The starting design is a nanobody set against a nucleotidyltransferase from Cyclobacteriaceae, and it sits with CDR2 and the adjoining framework doing most of the work. Nothing here has been measured in a lab: the structures are predictions, and each effect is called from the computed interface. Residues are numbered sequentially along each chain, with no antibody scheme.

Target: MNFTHPAHQEMLFALIDGQVDFILIGGYAVIYHGYVRTTGDMDVWVKPTNENKEKLLNVFRKLRFDPEGVEIIAKMDFSGVVVFHVGVEPERIDFLSKVQGLNFDEAYNNKASLKVKNFQIPVLRLDDLITNKLLSGRTKDKADVEYLIKINQR

Starting nanobody: QVQLQESGGGLVQAGGSLTLSCAVSGLTFSDYAMGWFRQAPGKEREFVAAISSSGGFAYYTDSVKGRFTISRDNAKNTVFLQMNSLKPEDTAVYYCAAVDSEKLGRYYEESYYDYWGQGTQVTVSS

The predicted pose of the binder on its target:
Amino acid sequence: MNFTHPAHQEMLFALIDGQVDFILIGGYAVIYHGYVRTTGDMDVWVKPTNENKEKLLNVFRKLRFDPEGVEIIAKMDFSGVVVFHVGVEPERIDFLSKVQGLNFDEAYNNKASLKVKNFQIPVLRLDDLITNKLLSGRTKDKADVEYLIKINQR
Amino acid sequence: QVQLQESGGGLVQAGGSLTLSCAVSGLTFSDYAMGWFRQAPGKEREFVAAISSSGGFAYYTDSVKGRFTISRDNAKNTVFLQMNSLKPEDTAVYYCAAVDSEKLGRYYEESYYDYWGQGTQVTVSS
């Protein structure tokens, strides 16, 4: 898989190095499962625990992200629902703790793996990706589902 | 003095889109974090989205996830809320708010923000 922007790859490597519990979802997961299309954003599903929050904050500090933003995230409760993004287009990265229709621990146990250099990046498995997109109801997500089913013969 | 003026509200059908703008004057905009709140009839005002003073971080309430995007243009002293896939439940008066980026507090609480606009009505018909 070729990453659209170097910042996306840098973040993924930093998340792995920081031992953050996450799963790559959304457009990159669609591309991983074989749908040849572009994606603008990177979507990262993080384990909904405050222990994982602390690991994520350390990654942001090592990458020298703006302290104002880091401190606001520090005050979030990751055991609840969090939704935020960092960066601006085209380098935007979305973080979320909840994915409709899915449980993090179950999805993580069933994850696919994308190998990039020495790194194994957790990616949402095909069935879970389809489940989430069917629940969303967006026209774009329906198109993704139709194509993914066709190319994977399910 | 400090003024925050929302615009872009109106009537839209469910599934439609609107872009709200909030023009800010009387402060050094790049020193301020910005937020959007909304108040439906008979309800308390609730947090929608916030953006850091640089624009590098943005935060959302769960109910608007994937549908709304907050952004800012510091050269134009303006914060925006792009609202897509609108639902009747999004019907509310939308307020922009500002807070000095050095102030400690919780971005989702009304009391965190020091300056407020007068609001713009968004009505989503089914």

The nanobody's G56, A58 and Y60 make backbone hydrogen bonds to the target's G87, H85 and V83, pairing with the edge of a strand. Between them, its F57 and Y59 reach into a hydrophobic patch formed by that strand and a neighbouring helix. Its S53 and S54 hydrogen-bond to the target's E68 and D66, while CDR3 rests on the helix through S101 and Y107. From the framework, D62 touches the target's V81, and K65 meets the target's V83, L96 and K98. This design is the current lead until a mutant betters it, and every substitution is in the nanobody.

The first mutant is A58T in CDR2, where the alanine pairs backbones with the target's H85 and also lies against that residue. The modelled interface deteriorates sharply, and no reliable pose remains. Threonine ordinarily suits a strand, so the likely trouble is room: its branched side chain may not fit where a methyl group did.

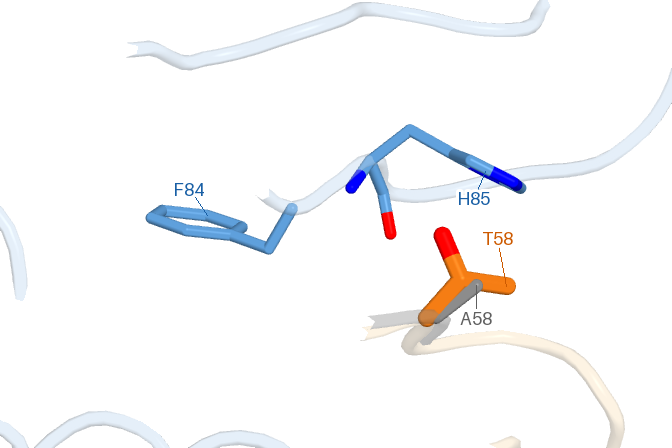
A58T overlaid on the lead's pose near the target's F84 and H85, with the old side chain gray, the new one orange and target residues blue. Here and below, any dashes link polar atoms that lie close in one sampled model; the discussion ignores those that don't recur across predictions.

S54I comes together with F57K. The serine hydrogen-bonds to the target's D66, and the phenylalanine nestles among the target's F65, G69, I73 and V86. The result is a severe deterioration, with the nanobody no longer convincingly placed. Isoleucine cannot make that hydrogen bond and lysine brings a charge into a greasy site, so either could be responsible.

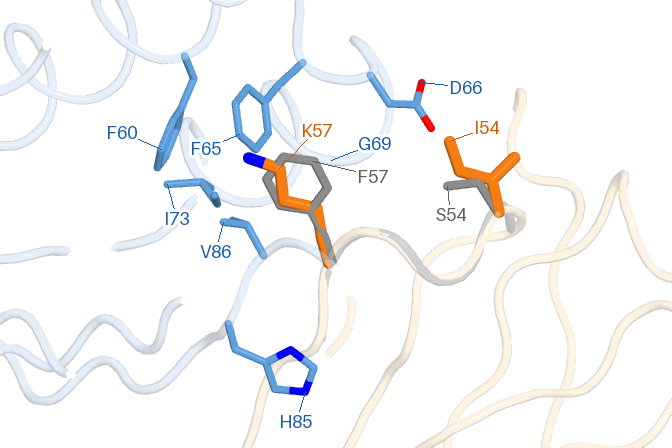
S54I and F57K on the lead's pose, with the target's F65, D66, I73 and V86.

G55T adds a side chain in the CDR2 turn, where the glycine only grazes the target's G87 and V88. The modelled interface deteriorates badly and the docking becomes uncertain. So slight a contact hardly explains this, but glycine can adopt backbone angles that are costly for other residues, and the turn may depend on them.

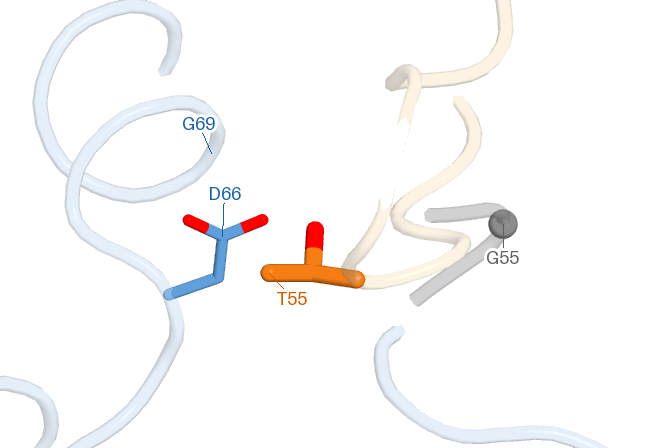
G55T on the lead's pose, near the target's D66 and G69.

G55D puts aspartate in place of the same lightly touching glycine. Here too the deterioration is large and leaves no trustworthy pose. Since a neutral branched residue and an acidic one fare alike, I suspect the turn's shape or available space matters more than charge.

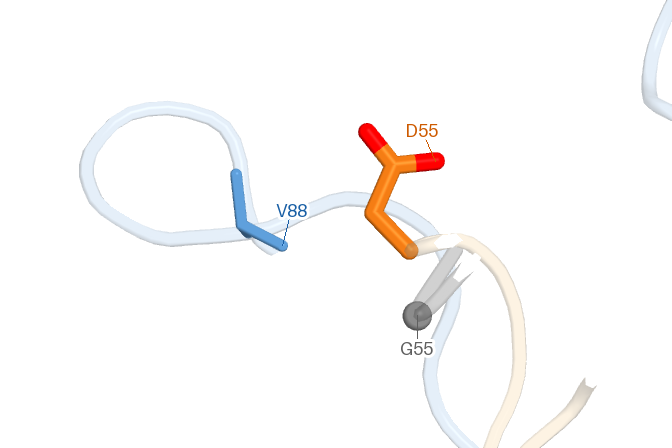
G55D on the lead's pose, beside the target's V88.

The next mutant combines Y59K in CDR2 with G105S in CDR3. The tyrosine covers the target's I72, M76 and F84 and hydrogen-bonds to the backbone of G69, while the glycine brushes the target's K75. Together they make the modelled interface deteriorate steeply, with no settled placement. Losing the ring from a hydrophobic surface is the more obvious explanation, though the serine may contribute.

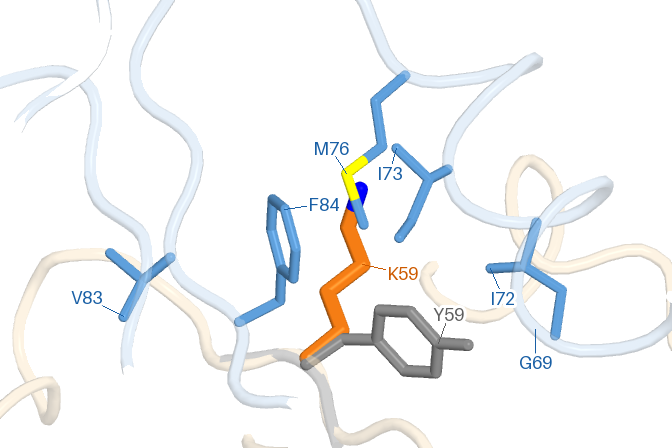
Y59K on the lead's pose, among the target's G69, I72, M76 and F84.

S53Y with Y59M changes that same tyrosine and a serine that holds the target's E68 through both backbone and side chain. A major deterioration follows, and the pose is lost. Methionine is hydrophobic but lacks a flat face, and a tyrosine at 53 may be too bulky beside the glutamate; the two effects cannot be separated.

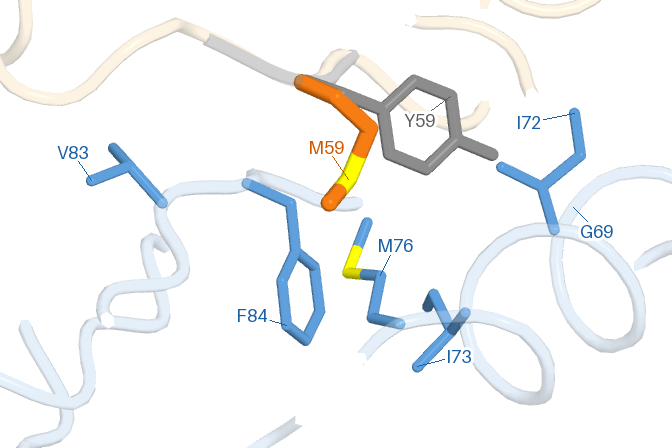
Y59M on the lead's pose, with the target's I72, I73, M76 and F84.

S52E and F57E bring two acids into CDR2, replacing a serine that skims the target's E68 and the phenylalanine in the hydrophobic patch. The modelled interface deteriorates drastically, leaving no dependable arrangement to inspect. Plausibly one carboxylate is repelled by E68, the other is costly to bury, or both.

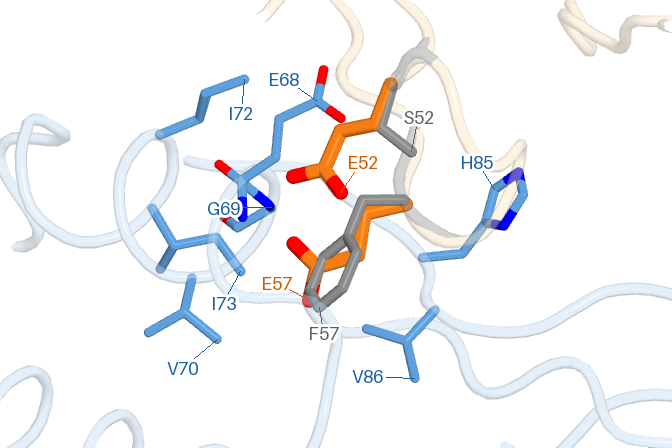
S52E and F57E on the lead's pose, near the target's E68, I73 and V86.

G56L and Y107W enlarge two residues: the CDR2 glycine that pairs with the target's G87, and the CDR3 tyrosine lying on the target's I72 and M76. This mutant deteriorates heavily and finds no clear pose. Leucine could distort the turn where strand pairing begins, or tryptophan could crowd the helix.

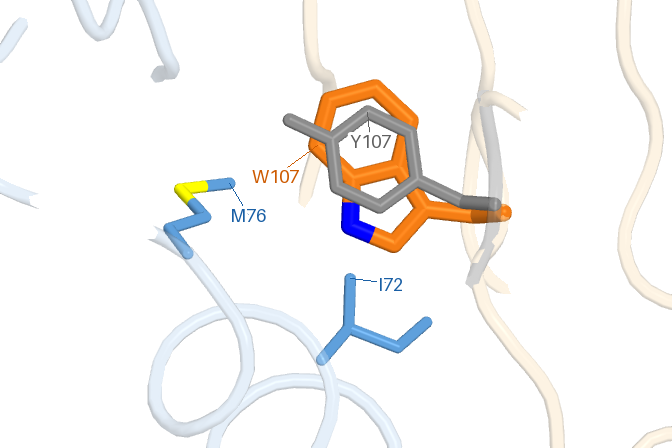
Y107W on the lead's pose, against the target's I72 and M76.

F57L with Y59P replaces both CDR2 rings that cover the target's hydrophobic patch. The modelled interface deteriorates by a wide margin, and the placement is again unreliable. Leucine offers less surface than phenylalanine, and proline both removes an aromatic face and tends to disrupt a strand, so there are several possible causes.

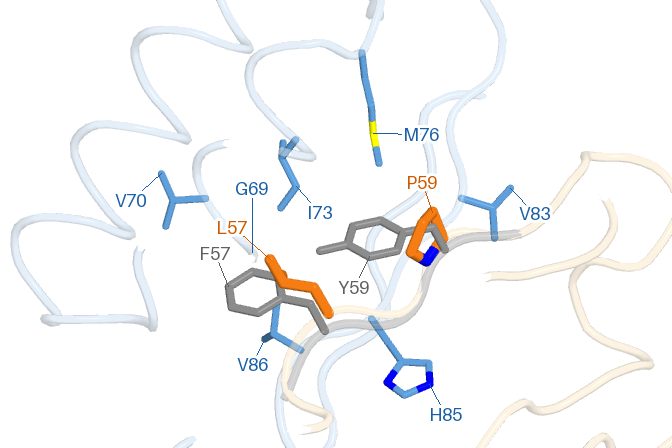
F57L and Y59P on the lead's pose, with the target's I73, M76, H85 and V86.

S30D alters a CDR1 residue with no consistent target contact, and its partner S53P alters the serine bonded to the target's E68. The pair brings a large deterioration and no credible docking. Proline has neither a hydroxyl nor a backbone NH to offer the glutamate, which makes it my main suspect, although the aspartate is not tested alone.

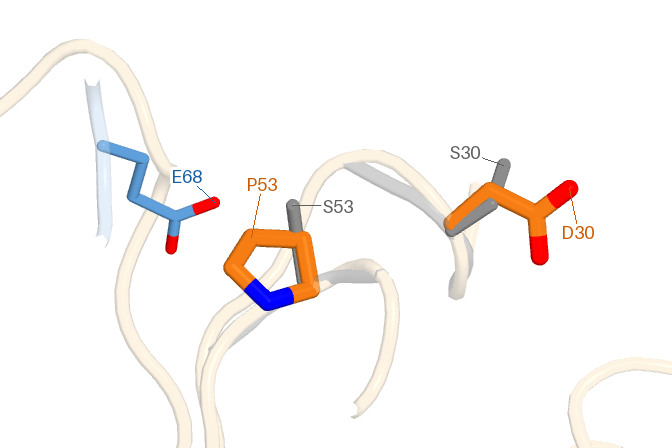
S30D and S53P on the lead's pose, with the target's E68.

S52G and Y112E remove the CDR2 serine that skims the target's E68 and a CDR3 tyrosine that makes no lasting contact. The modelled interface improves greatly, and this becomes the current lead. The new glycine still only skims E68, and the new glutamate has no steady partner. The gains lie elsewhere: the nanobody's Y59 now reaches the target's I73, S101 hydrogen-bonds to E68, and L104 settles on I72. Perhaps the loops seat more closely, but neither substitution can be credited on its own.

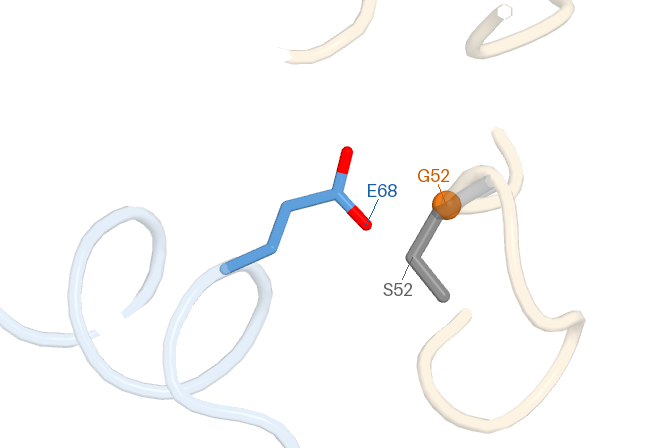
S52G beside the target's E68.

On this new background come Y59R and Y107W. The first tyrosine now lies on the target's I72, I73, M76 and F84, and the second shares I72 and M76. The modelled interface deteriorates severely, with no firm pose. Arginine's charge seems ill suited to this surface, though tryptophan at 107 has now appeared in two such mutants and cannot be cleared.

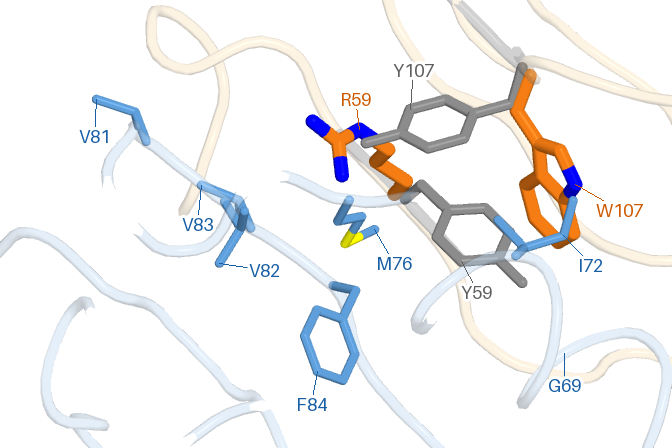
Y59R and Y107W on the lead's pose, near the target's I72, M76 and F84.

F57K is paired this time with G105V. The phenylalanine still sits among the target's F65, G69, I73 and V86, and the CDR3 glycine lightly touches the target's I72 and K75. The deterioration is again large, and the nanobody's position becomes doubtful. A buried lysine could account for it, but valine might also restrict the CDR3 loop.

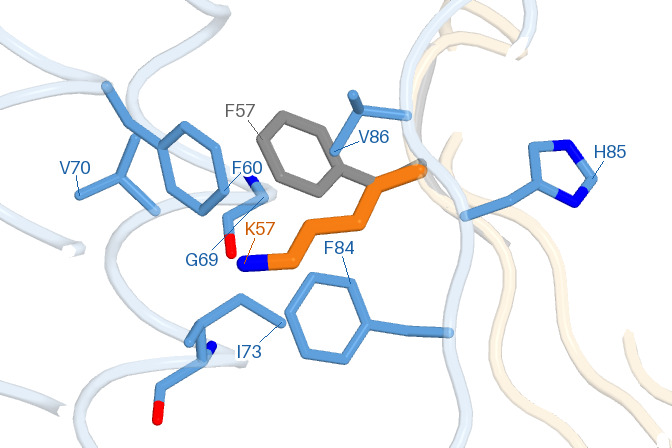
F57K on the lead's pose, among the target's F60, G69, I73 and V86.

A33L enlarges a CDR1 alanine that has no regular contact with the target. The modelled interface clearly improves, so the leucine joins S52G and Y112E in the current lead. It just reaches the target's I72, and the nanobody's K65 regains its starting contact with the target's L96. Leucine may fill space at the rim of the hydrophobic patch or brace the nearby loops, though so light a touch is only a partial explanation.

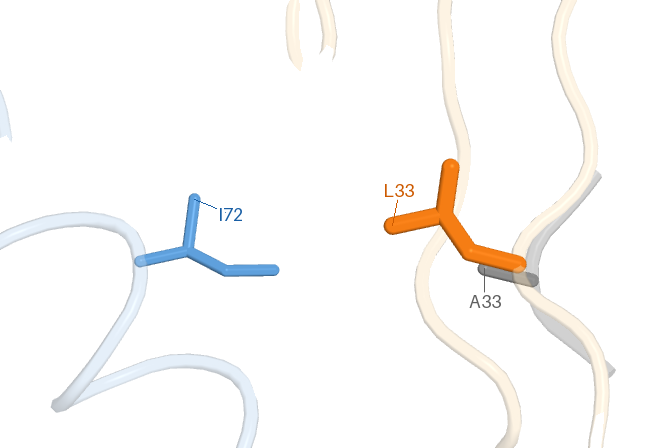
A33L next to the target's I72.

Y59L is a single substitution at the tyrosine spanning the target's I72, I73, M76 and F84. The modelled interface deteriorates, plainly but with the pose surviving. Leucine keeps M76 and F84 and loses both isoleucines. The nanobody's F57 also shifts, picking up the target's I72 and F84 while leaving F60, F65 and V86. It looks as though the ring at 59 both covers the patch and keeps its neighbour in position.

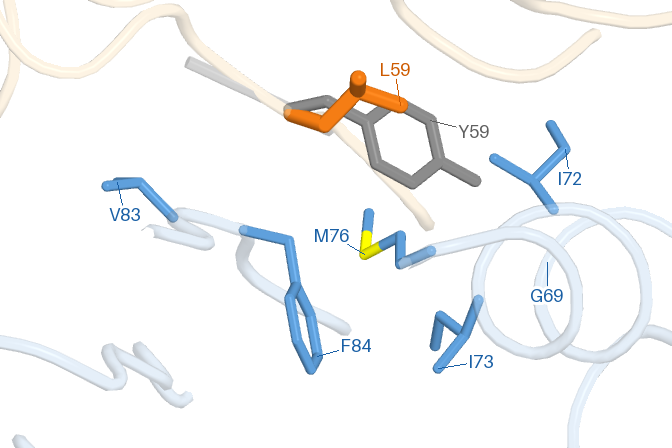
Y59L with the target's I72, I73, M76 and F84.

F57S shrinks the ring that, in the current lead, contacts the target's F60, F65, G69, I73 and V86. On its own it makes the modelled interface deteriorate dramatically, beyond any reliable pose. A small polar residue presumably leaves the pocket unfilled, which fits the earlier mutants that lost this phenylalanine in company.

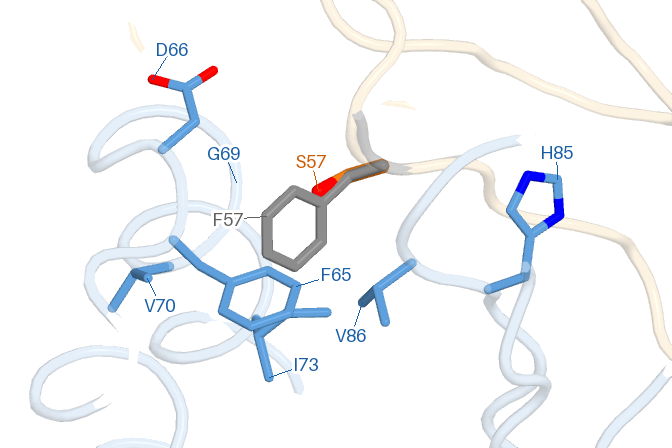
F57S on the lead's pose, surrounded by the target's F65, G69, I73 and V86.

S53Q lengthens the serine that makes two hydrogen bonds to the target's E68. A clear deterioration results, although the nanobody stays docked. Glutamine keeps the backbone bond, but its side chain merely lies against the glutamate. The short hydroxyl seems to have the reach this site needs, something tyrosine and proline would also lack.

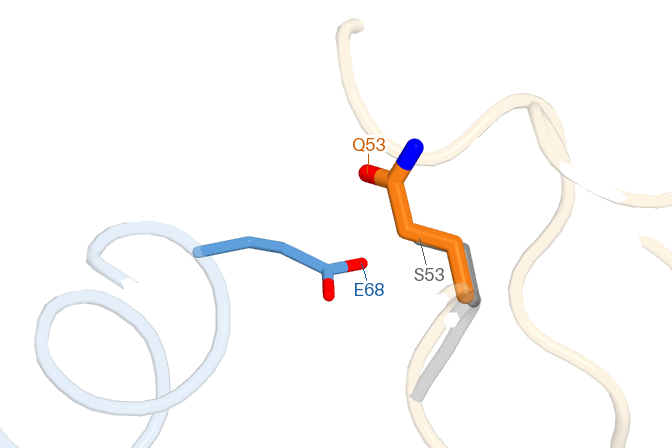
Q53 of the S53Q mutant beside the target's E68.

Y59F removes just the hydroxyl from the ring lying on the target's I72, I73, M76 and F84. The modelled interface is essentially unchanged, and the current lead keeps its tyrosine. Phenylalanine retains all those contacts, although the nanobody's F57 loses touch with the target's F60. Set beside the leucine result, this suggests that the aromatic ring is what counts.

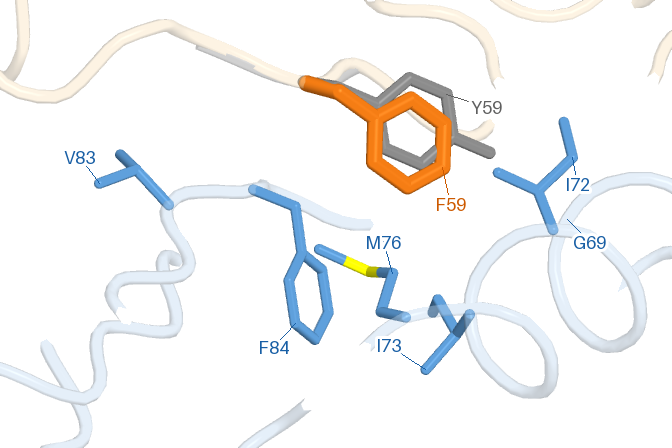
Y59F among the target's I72, I73, M76 and F84.

The best design overall carries A33L, S52G and Y112E, and its modelled interface is confidently predicted and much improved over the start. It keeps the original strand pairing and also shows a hydrogen bond from framework T69 to the target's R92.

Final nanobody: QVQLQESGGGLVQAGGSLTLSCAVSGLTFSDYLMGWFRQAPGKEREFVAAIGSSGGFAYYTDSVKGRFTISRDNAKNTVFLQMNSLKPEDTAVYYCAAVDSEKLGRYYEESEYDYWGQGTQVTVSS

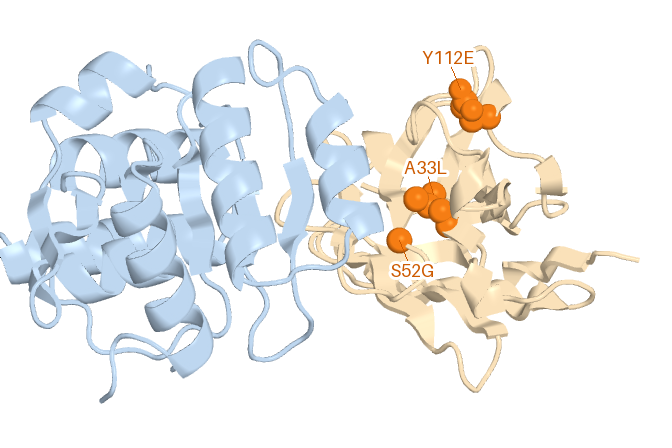
The whole final complex, with the target pale blue, the nanobody pale orange and the side chains that differ from the start as orange spheres.

For this target, the predictions favor a binder that pairs its backbone with the target's V83, H85 and G87 and lays two aromatic rings on the adjacent hydrophobic patch. In the nanobody, that means phenylalanine at 57, facing the target's F65, I73 and V86, and tyrosine or phenylalanine at 59, over the target's I72, I73, M76 and F84. They also favor small residues around those rings: glycine at 55, alanine at 58, and serine at 53 to hold the target's E68. The nanobody's S54, G56 and Y107 make contacts worth keeping, though they change only in pairs, and Y60 and K65 contribute without being tested.

The predicted gains come from the periphery, with leucine at 33 and the combination of glycine at 52 and glutamate at 112. What the predictions disfavor is trading either ring for a smaller or charged side chain, adding bulk at 55 or 58, or giving up the short hydroxyl at 53.